# Shaping a minibinder against Fas associated factor 1

The target is Fas associated factor 1 from Echinostomatoidea, possibly a single domain of it: MIVGEFSYPRIPPLYGTLKAKEKARAEEEERIERERLARQRDQQQTEAAQRRLAVAASLPREPPAPNTPAAKAFLARPEGAAGITSLRFRLPRNTTVTRPDPNQSTLLRRFAGLDKLQTVLDYAESQGYPVSEYKLLTTFPRRDLTTLDRNSTLADLKLVPQETLTLEQR

The starting design is an 83-residue minibinder: SDDEEPSQATLERAQDLLQASLYRVFAMESSADKIAELRRFLREARRRGHSFRMLREMRERFDWYLTEAELDAVMAEVEREAA

Predicted starting complex, target first:
Amino acid sequence: MIVGEFSYPRIPPLYGTLKAKEKARAEEEERIERERLARQRDQQQTEAAQRRLAVAASLPREPPAPNTPAAKAFLARPEGAAGITSLRFRLPRNTTVTRPDPNQSTLLRRFAGLDKLQTVLDYAESQGYPVSEYKLLTTFPRRDLTTLDRNSTLADLKLVPQETLTLEQR
Amino acid sequence: SDDEEPSQATLERAQDLLQASLYRVFAMESSADKIAELRRFLREARRRGHSFRMLREMRERFDWYLTEAELDAVMAEVEREAA
């Protein structure tokens, strides 16, 4: 048996209800922003992969290994007039770049001495190391190749017959 | 002293000397010849007044041809001669 009419439902306190709605709105806005950033990162990764493939397709054929009959024939041609260089790229240890062998610490690729610096930078990008994210450093004298004239030949930059280059994340 | 930063002209002269040595080593077949050339190069660089810090940096270009132990041994030999 219910006695008295003071059992009517009360309107919830406006302050508490408004604060709960503000918190829910803030949490939803934060979730939306996280999803937006995740989509942006995914799109950037896809675009970077597409650029690497395109750049890889534009690279010149690797010259023959030095001190072989094929190298002698290549050096006799005009495109071989400045020799062959072997470039060894030291890979960064903590990178998001996925490789078939995760313990691989270097890449090795040959170039013609008449190849431009741009070709070397393109190769590094094709391997996942774009100049927007990485410096490319010589041993001695220490130079950041990403700051030099990209139309310079590798011979003019004194990178023949070999050089070790370090990829350093910016 | 070894603490002073080399001038650009000093770096260019050292690089030219280094490049000449690298071309010679590139043409050599035996490790013994390559070790002898590194020793000759480091002695010549030191005679021309290049610092031991620069010598240590330049010898790194020879790690294509020689092991770290071989590089260290030649460098230590050259350092002892200057003592």

The site combines target loops and strands. Binder residues L11 and A14 in helix 1, with M54 and M58 in helix 3, gather around the target's F140. Helix 1 also runs along the target loop bearing K158, V160 and P161. The binder's R61 pairs with target E163, its D63 pairs with target R88 and R90, and its W64 lies against the strands.

All structures and outcomes here are computed predictions, and binding has not been measured. Each variant is built from and compared with the reference, the best design so far. Mutations are always in the binder.

## 1. Position 15

Problem: What follows from Q to Y at position 15, in helix 1?

Solution: Predicted affinity decreases, so the starting design remains the reference. Tyrosine keeps contact with target K158 and adds a hydrogen bond to the V160 backbone, but leaves P141. The salt bridge from binder D16 to target K158 also disappears. The ring may disturb its neighbours more than the new contacts repay.

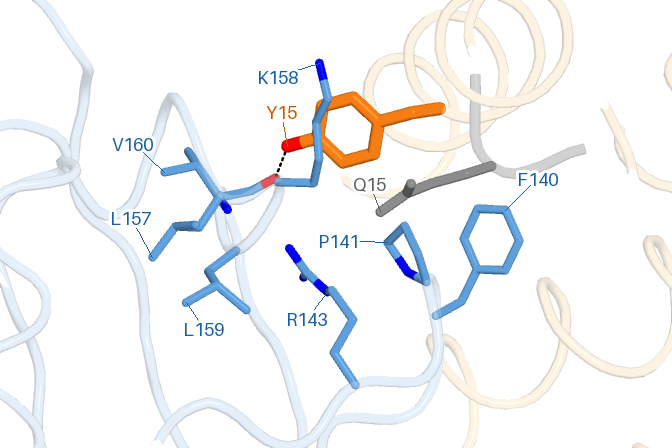
Q to Y at position 15, with the old side chain gray, the new one orange, and target residues including P141, K158 and V160 blue. In every panel, a dashed line is a polar contact in that particular model; some don't hold up in repeat predictions, and the text doesn't count them.

## 2. Position 15

Problem: How does Q to I at position 15 fare?

Solution: It ranks lower and is dropped. Isoleucine touches target P141 and K158 as glutamine does, yet binder D16 again loses its salt bridge, and binder A14 leaves target F140. A flexible polar side chain seems to suit this spot beside a lysine better.

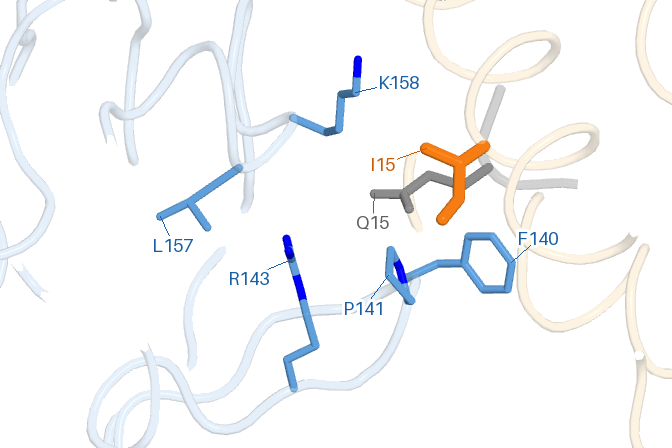
Q to I at position 15, near target F140, P141 and K158.

## 3. Positions 18 and 26

Problem: What do L to V at position 18 and F to Q at position 26, both in helix 1, do together?

Solution: Predicted affinity increases, making this the reference. V18 rests against target F140, which leucine only grazes. Q26 keeps target P161 and trades contact with P66 for a hydrogen bond from its own backbone to target N67. Binder L22 also reaches target P161, and binder R61 settles against F140. The helix may sit better, though neither mutation can be credited alone.

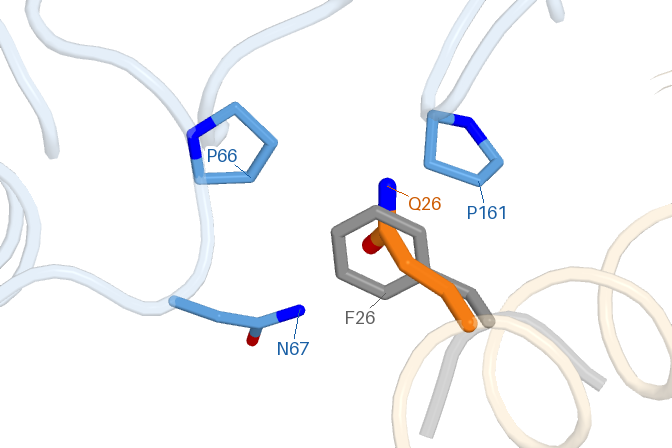
F to Q at position 26, with target P66, N67 and P161.

## 4. Position 11

Problem: What is the effect of L to Q at position 11, in helix 1?

Solution: The variant is predicted to bind more weakly, so leucine stays. L11 lies against target F140 and P141, whereas glutamine hardly reaches them. These nonpolar rings probably favor a hydrophobic partner over an amide.

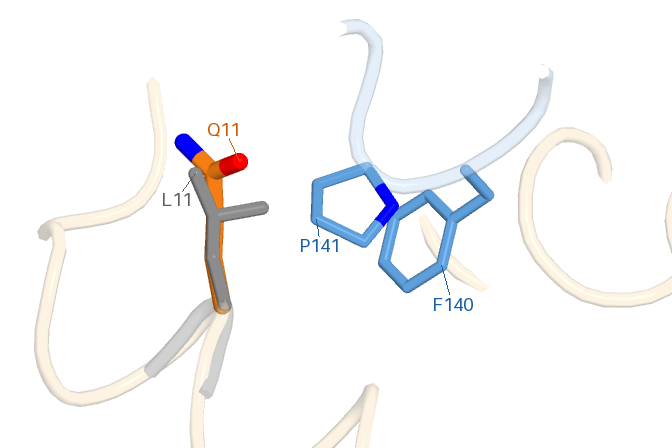
L to Q at position 11, beside target F140 and P141.

## 5. Position 57

Problem: How does the complex respond to E to F at position 57, in helix 3?

Solution: The mutation is predicted to destabilize the complex and is discarded. Either side chain touches target F140, but with phenylalanine, binder V18 loses F140 and binder Q19 stops resting on target K158. An extra ring may crowd an already occupied patch.

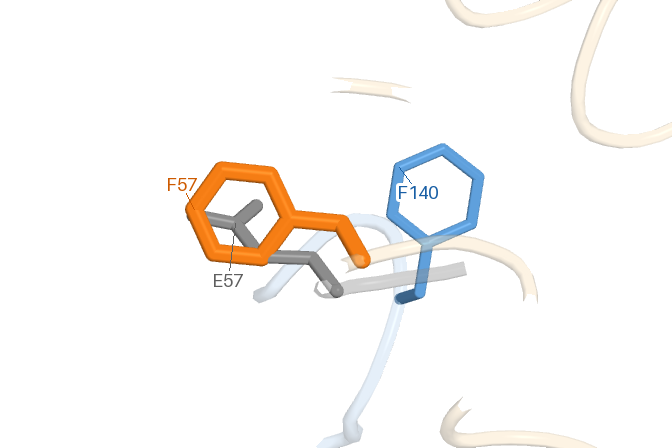
E to F at position 57, beside target F140.

## 6. Positions 58 and 63

Problem: What happens in helix 3 with M to I at position 58 and D to N at position 63?

Solution: The variant is less likely to bind, by the model, and the reference stands. I58 still touches target F140. Neutral N63 hydrogen-bonds to target R88 in place of aspartate's salt bridges to R88 and R90, although binder E60 now pairs with those arginines. Binder R61 also loses packing against target T139 and F140. The missing charge, the branched isoleucine or both could be responsible.

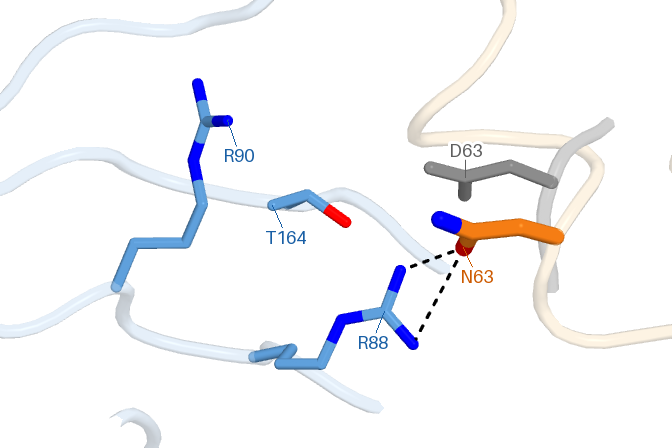
D to N at position 63, with target R88, R90 and T164.

## 7. Position 14

Problem: Where does A to E at position 14, in helix 1, leave the design?

Solution: It ranks lower, and alanine is retained. Glutamate still meets target F140, but binder R61 no longer lies against target T139 and F140. A larger, charged residue probably fits poorly beside this aromatic ring.

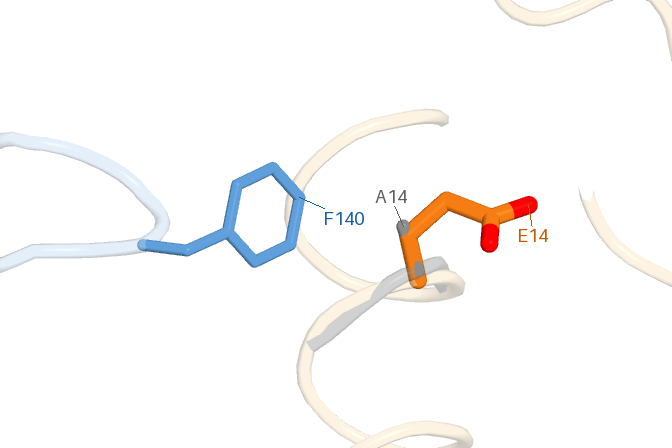
A to E at position 14, next to target F140.

## 8. Position 23

Problem: What comes of Y to F at position 23, in helix 1?

Solution: The variant is predicted to bind more tightly and becomes the reference. Both rings rest on target V160 and P161, so the contacts do not explain the gain. Removing the hydroxyl may simply suit this nonpolar surface.

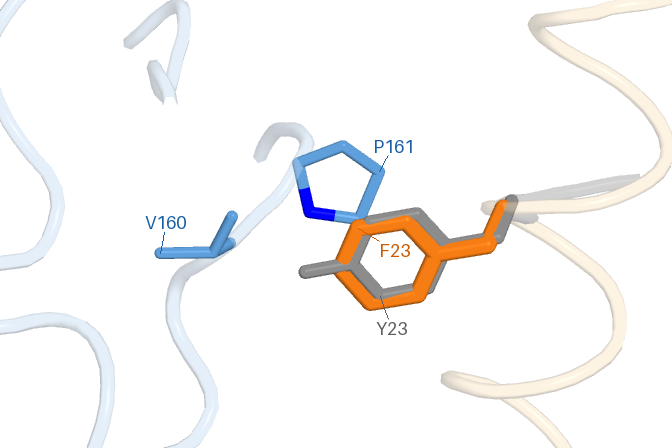
Y to F at position 23, with target V160 and P161.

## 9. Positions 23 and 58

Problem: How do F to Q at position 23 and M to L at position 58 perform together?

Solution: Predicted affinity decreases sharply, and neither is kept. Q23 holds target P161 but loses V160. L58 still touches target F140, yet binder V18 leaves that residue and binder R61 loses its hydrogen bond to the F140 backbone. Both the missing ring and a reshaped cluster around F140 are plausible causes.

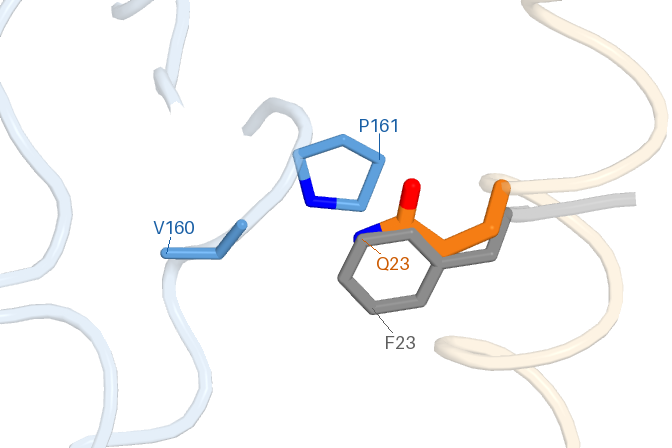
F to Q at position 23, with target V160 and P161.

## 10. Position 12

Problem: What does E to D at position 12, in helix 1, do?

Solution: Predicted affinity is about the same, so the reference stays. E12 has no consistent target contact here, and D12 only brushes target K158. Shortening a peripheral side chain while keeping its charge apparently matters little.

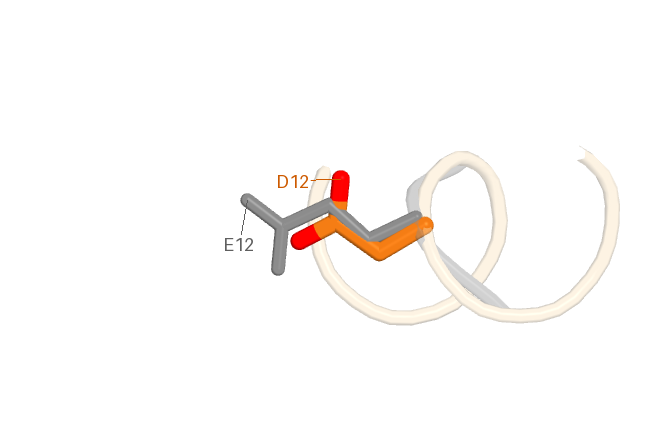
E to D at position 12, with no target residue near enough to draw.

## 11. Positions 25 and 61

Problem: What results from V to A at position 25, in helix 1, plus R to K at position 61, in helix 3?

Solution: The variant ranks about level and is not adopted. Position 25 makes no lasting target contact either way. K61 preserves the salt bridge to target E163 and the hydrogen bond to the F140 backbone, while giving up some of arginine's packing. A long, positive side chain may be the main requirement.

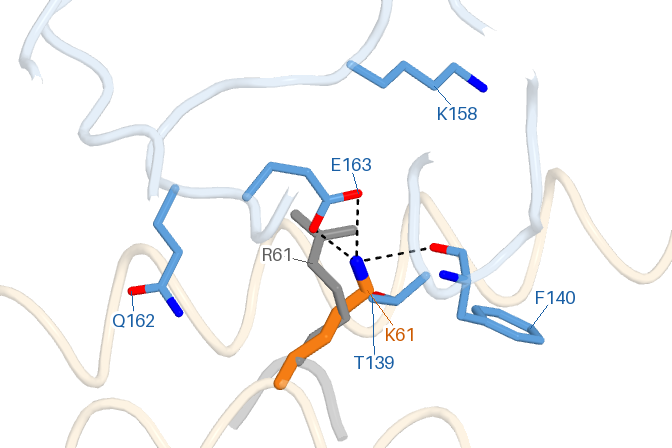
R to K at position 61, among target T139, F140, Q162 and E163.

## 12. Position 57

Problem: How does E to Q at position 57 compare with the reference?

Solution: Modelled binding is essentially unchanged, and glutamate stays. Glutamine has a similar shape and meets target F140 just as glutamate does. Alongside the phenylalanine result, this suggests that shape counts for more than charge here.

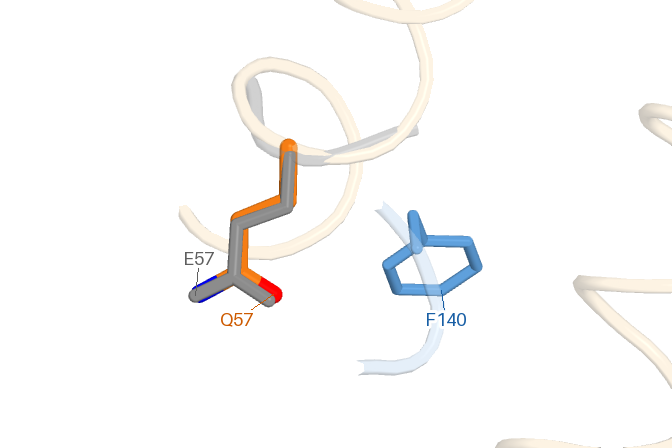
E to Q at position 57, beside target F140.

## 13. Positions 26 and 57

Problem: What follows from Q to F at position 26 with E to D at position 57?

Solution: Weaker binding is predicted, so both are set aside. F26 touches target P66 but gives up P161 and the backbone hydrogen bond to N67. D57 still meets target F140. The contacts point toward position 26, though the shorter aspartate could contribute.

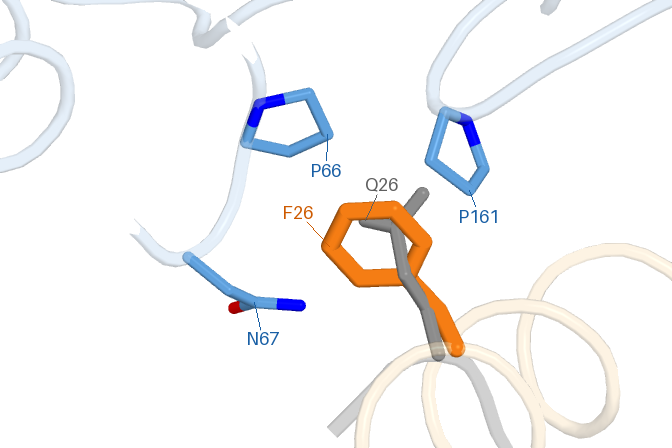
Q to F at position 26, with target P66, N67 and P161.

## 14. Positions 19 and 31

Problem: What is the effect of Q to N at position 19, in helix 1, with S to Q at position 31, in helix 2?

Solution: The pair is predicted to stabilize the complex, giving a new reference. Q19 rests on target K158 and hydrogen-bonds to the V160 backbone, whereas the shorter N19 bonds to the K158 backbone and rests on P161. Binder Q15 gains a hydrogen bond to that same backbone. Position 31 has no regular target contact before or after, so N19 is the likelier cause, although it is not tested alone.

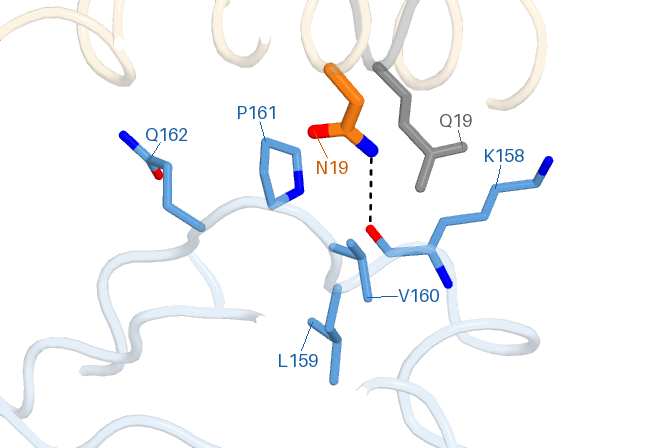
Q to N at position 19, along target K158, V160 and P161.

## 15. Positions 15 and 19

Problem: How do Q to D at position 15 and N to D at position 19 fare?

Solution: By the model, this variant is far less likely to bind, and it is rejected. In the reference, these amides hydrogen-bond to the backbone of target K158. With the aspartates, the binder cannot be placed reliably, so there are no new contacts to interpret. One possibility is that the backbone needs hydrogen-bond donors, which aspartate side chains lack.

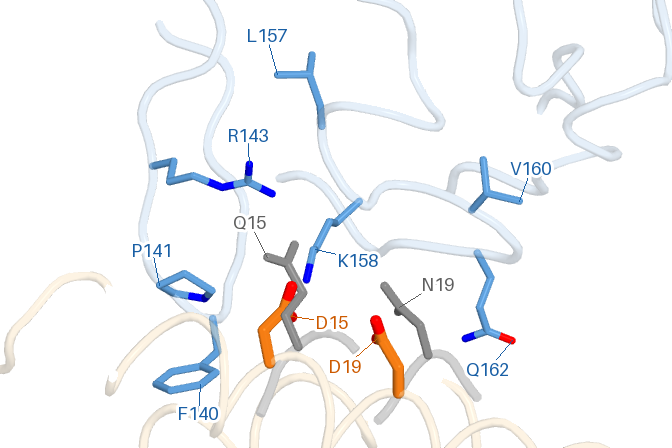
Q to D at position 15 and N to D at position 19, with target P141, K158 and V160.

## 16. Position 12

Problem: What comes of E to I at position 12?

Solution: The ranking hardly moves, and the reference is kept. E12 now lies against target K158, while isoleucine only skims it. That contact appears to contribute little.

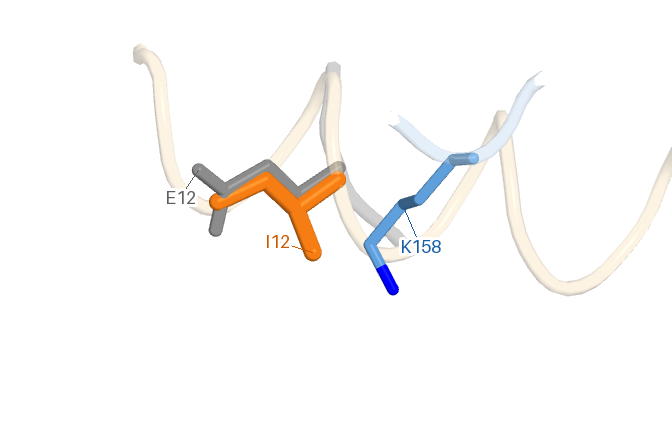
E to I at position 12, near target K158.

## 17. Positions 11 and 14

Problem: What happens with L to N at position 11 and A to I at position 14?

Solution: The variant ranks far lower and is not carried forward. N11 keeps target P141 but loses F140, which I14 still touches. Binder Q15 loses its hydrogen bond to target K158, and binder R61 its packing against target T139 and F140. Polarity at 11 and bulk at 14 may both hurt, in line with the earlier single mutations.

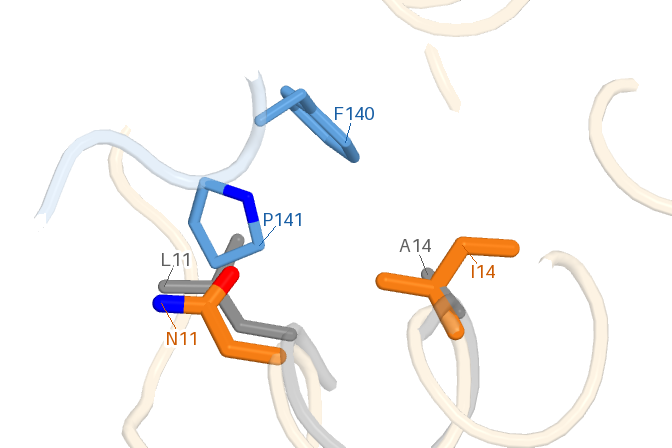
L to N at position 11 and A to I at position 14, beside target F140 and P141.

## The final design

Variant 14 is the best overall and ranks far higher than the start, with a confidently predicted interface. It carries L to V at position 18, Q to N at position 19, Y to F at position 23, F to Q at position 26 and S to Q at position 31.

Its sequence is: SDDEEPSQATLERAQDLVNASLFRVQAMESQADKIAELRRFLREARRRGHSFRMLREMRERFDWYLTEAELDAVMAEVEREAA

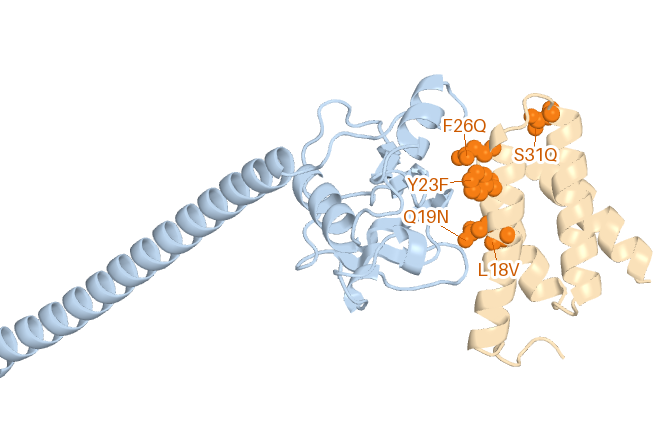
The whole final complex, with the target pale blue, the binder pale orange and side chains that differ from the start as orange spheres.

## What does this target want from a binder?

The predictions favor a close-fitting, mostly nonpolar cradle for target F140, built from binder L11, a small A14, M54 and M58. Along the target loop from K158 to P161, they favor neutral amides at binder positions 15 and 19 and phenylalanine at 23, with D16 pairing with the lysine. Binder V18 and Q26 are favored as a pair.

Near the strands, the models keep a positive residue at binder position 61, arginine or lysine, opposite target E163, and an aspartate at 63 opposite target R88 and R90. Binder W64 covers the strands, though no variant tests it. Binder position 12 is tolerant, and 57 accepts glutamate or glutamine.

The predictions argue against a polar residue at binder position 11, glutamate at 14, tyrosine or isoleucine at 15, and phenylalanine at 57. The largest predicted losses come from paired mutations, so the combinations most worth avoiding are Q23 with L58, D15 with D19, and N11 with I14.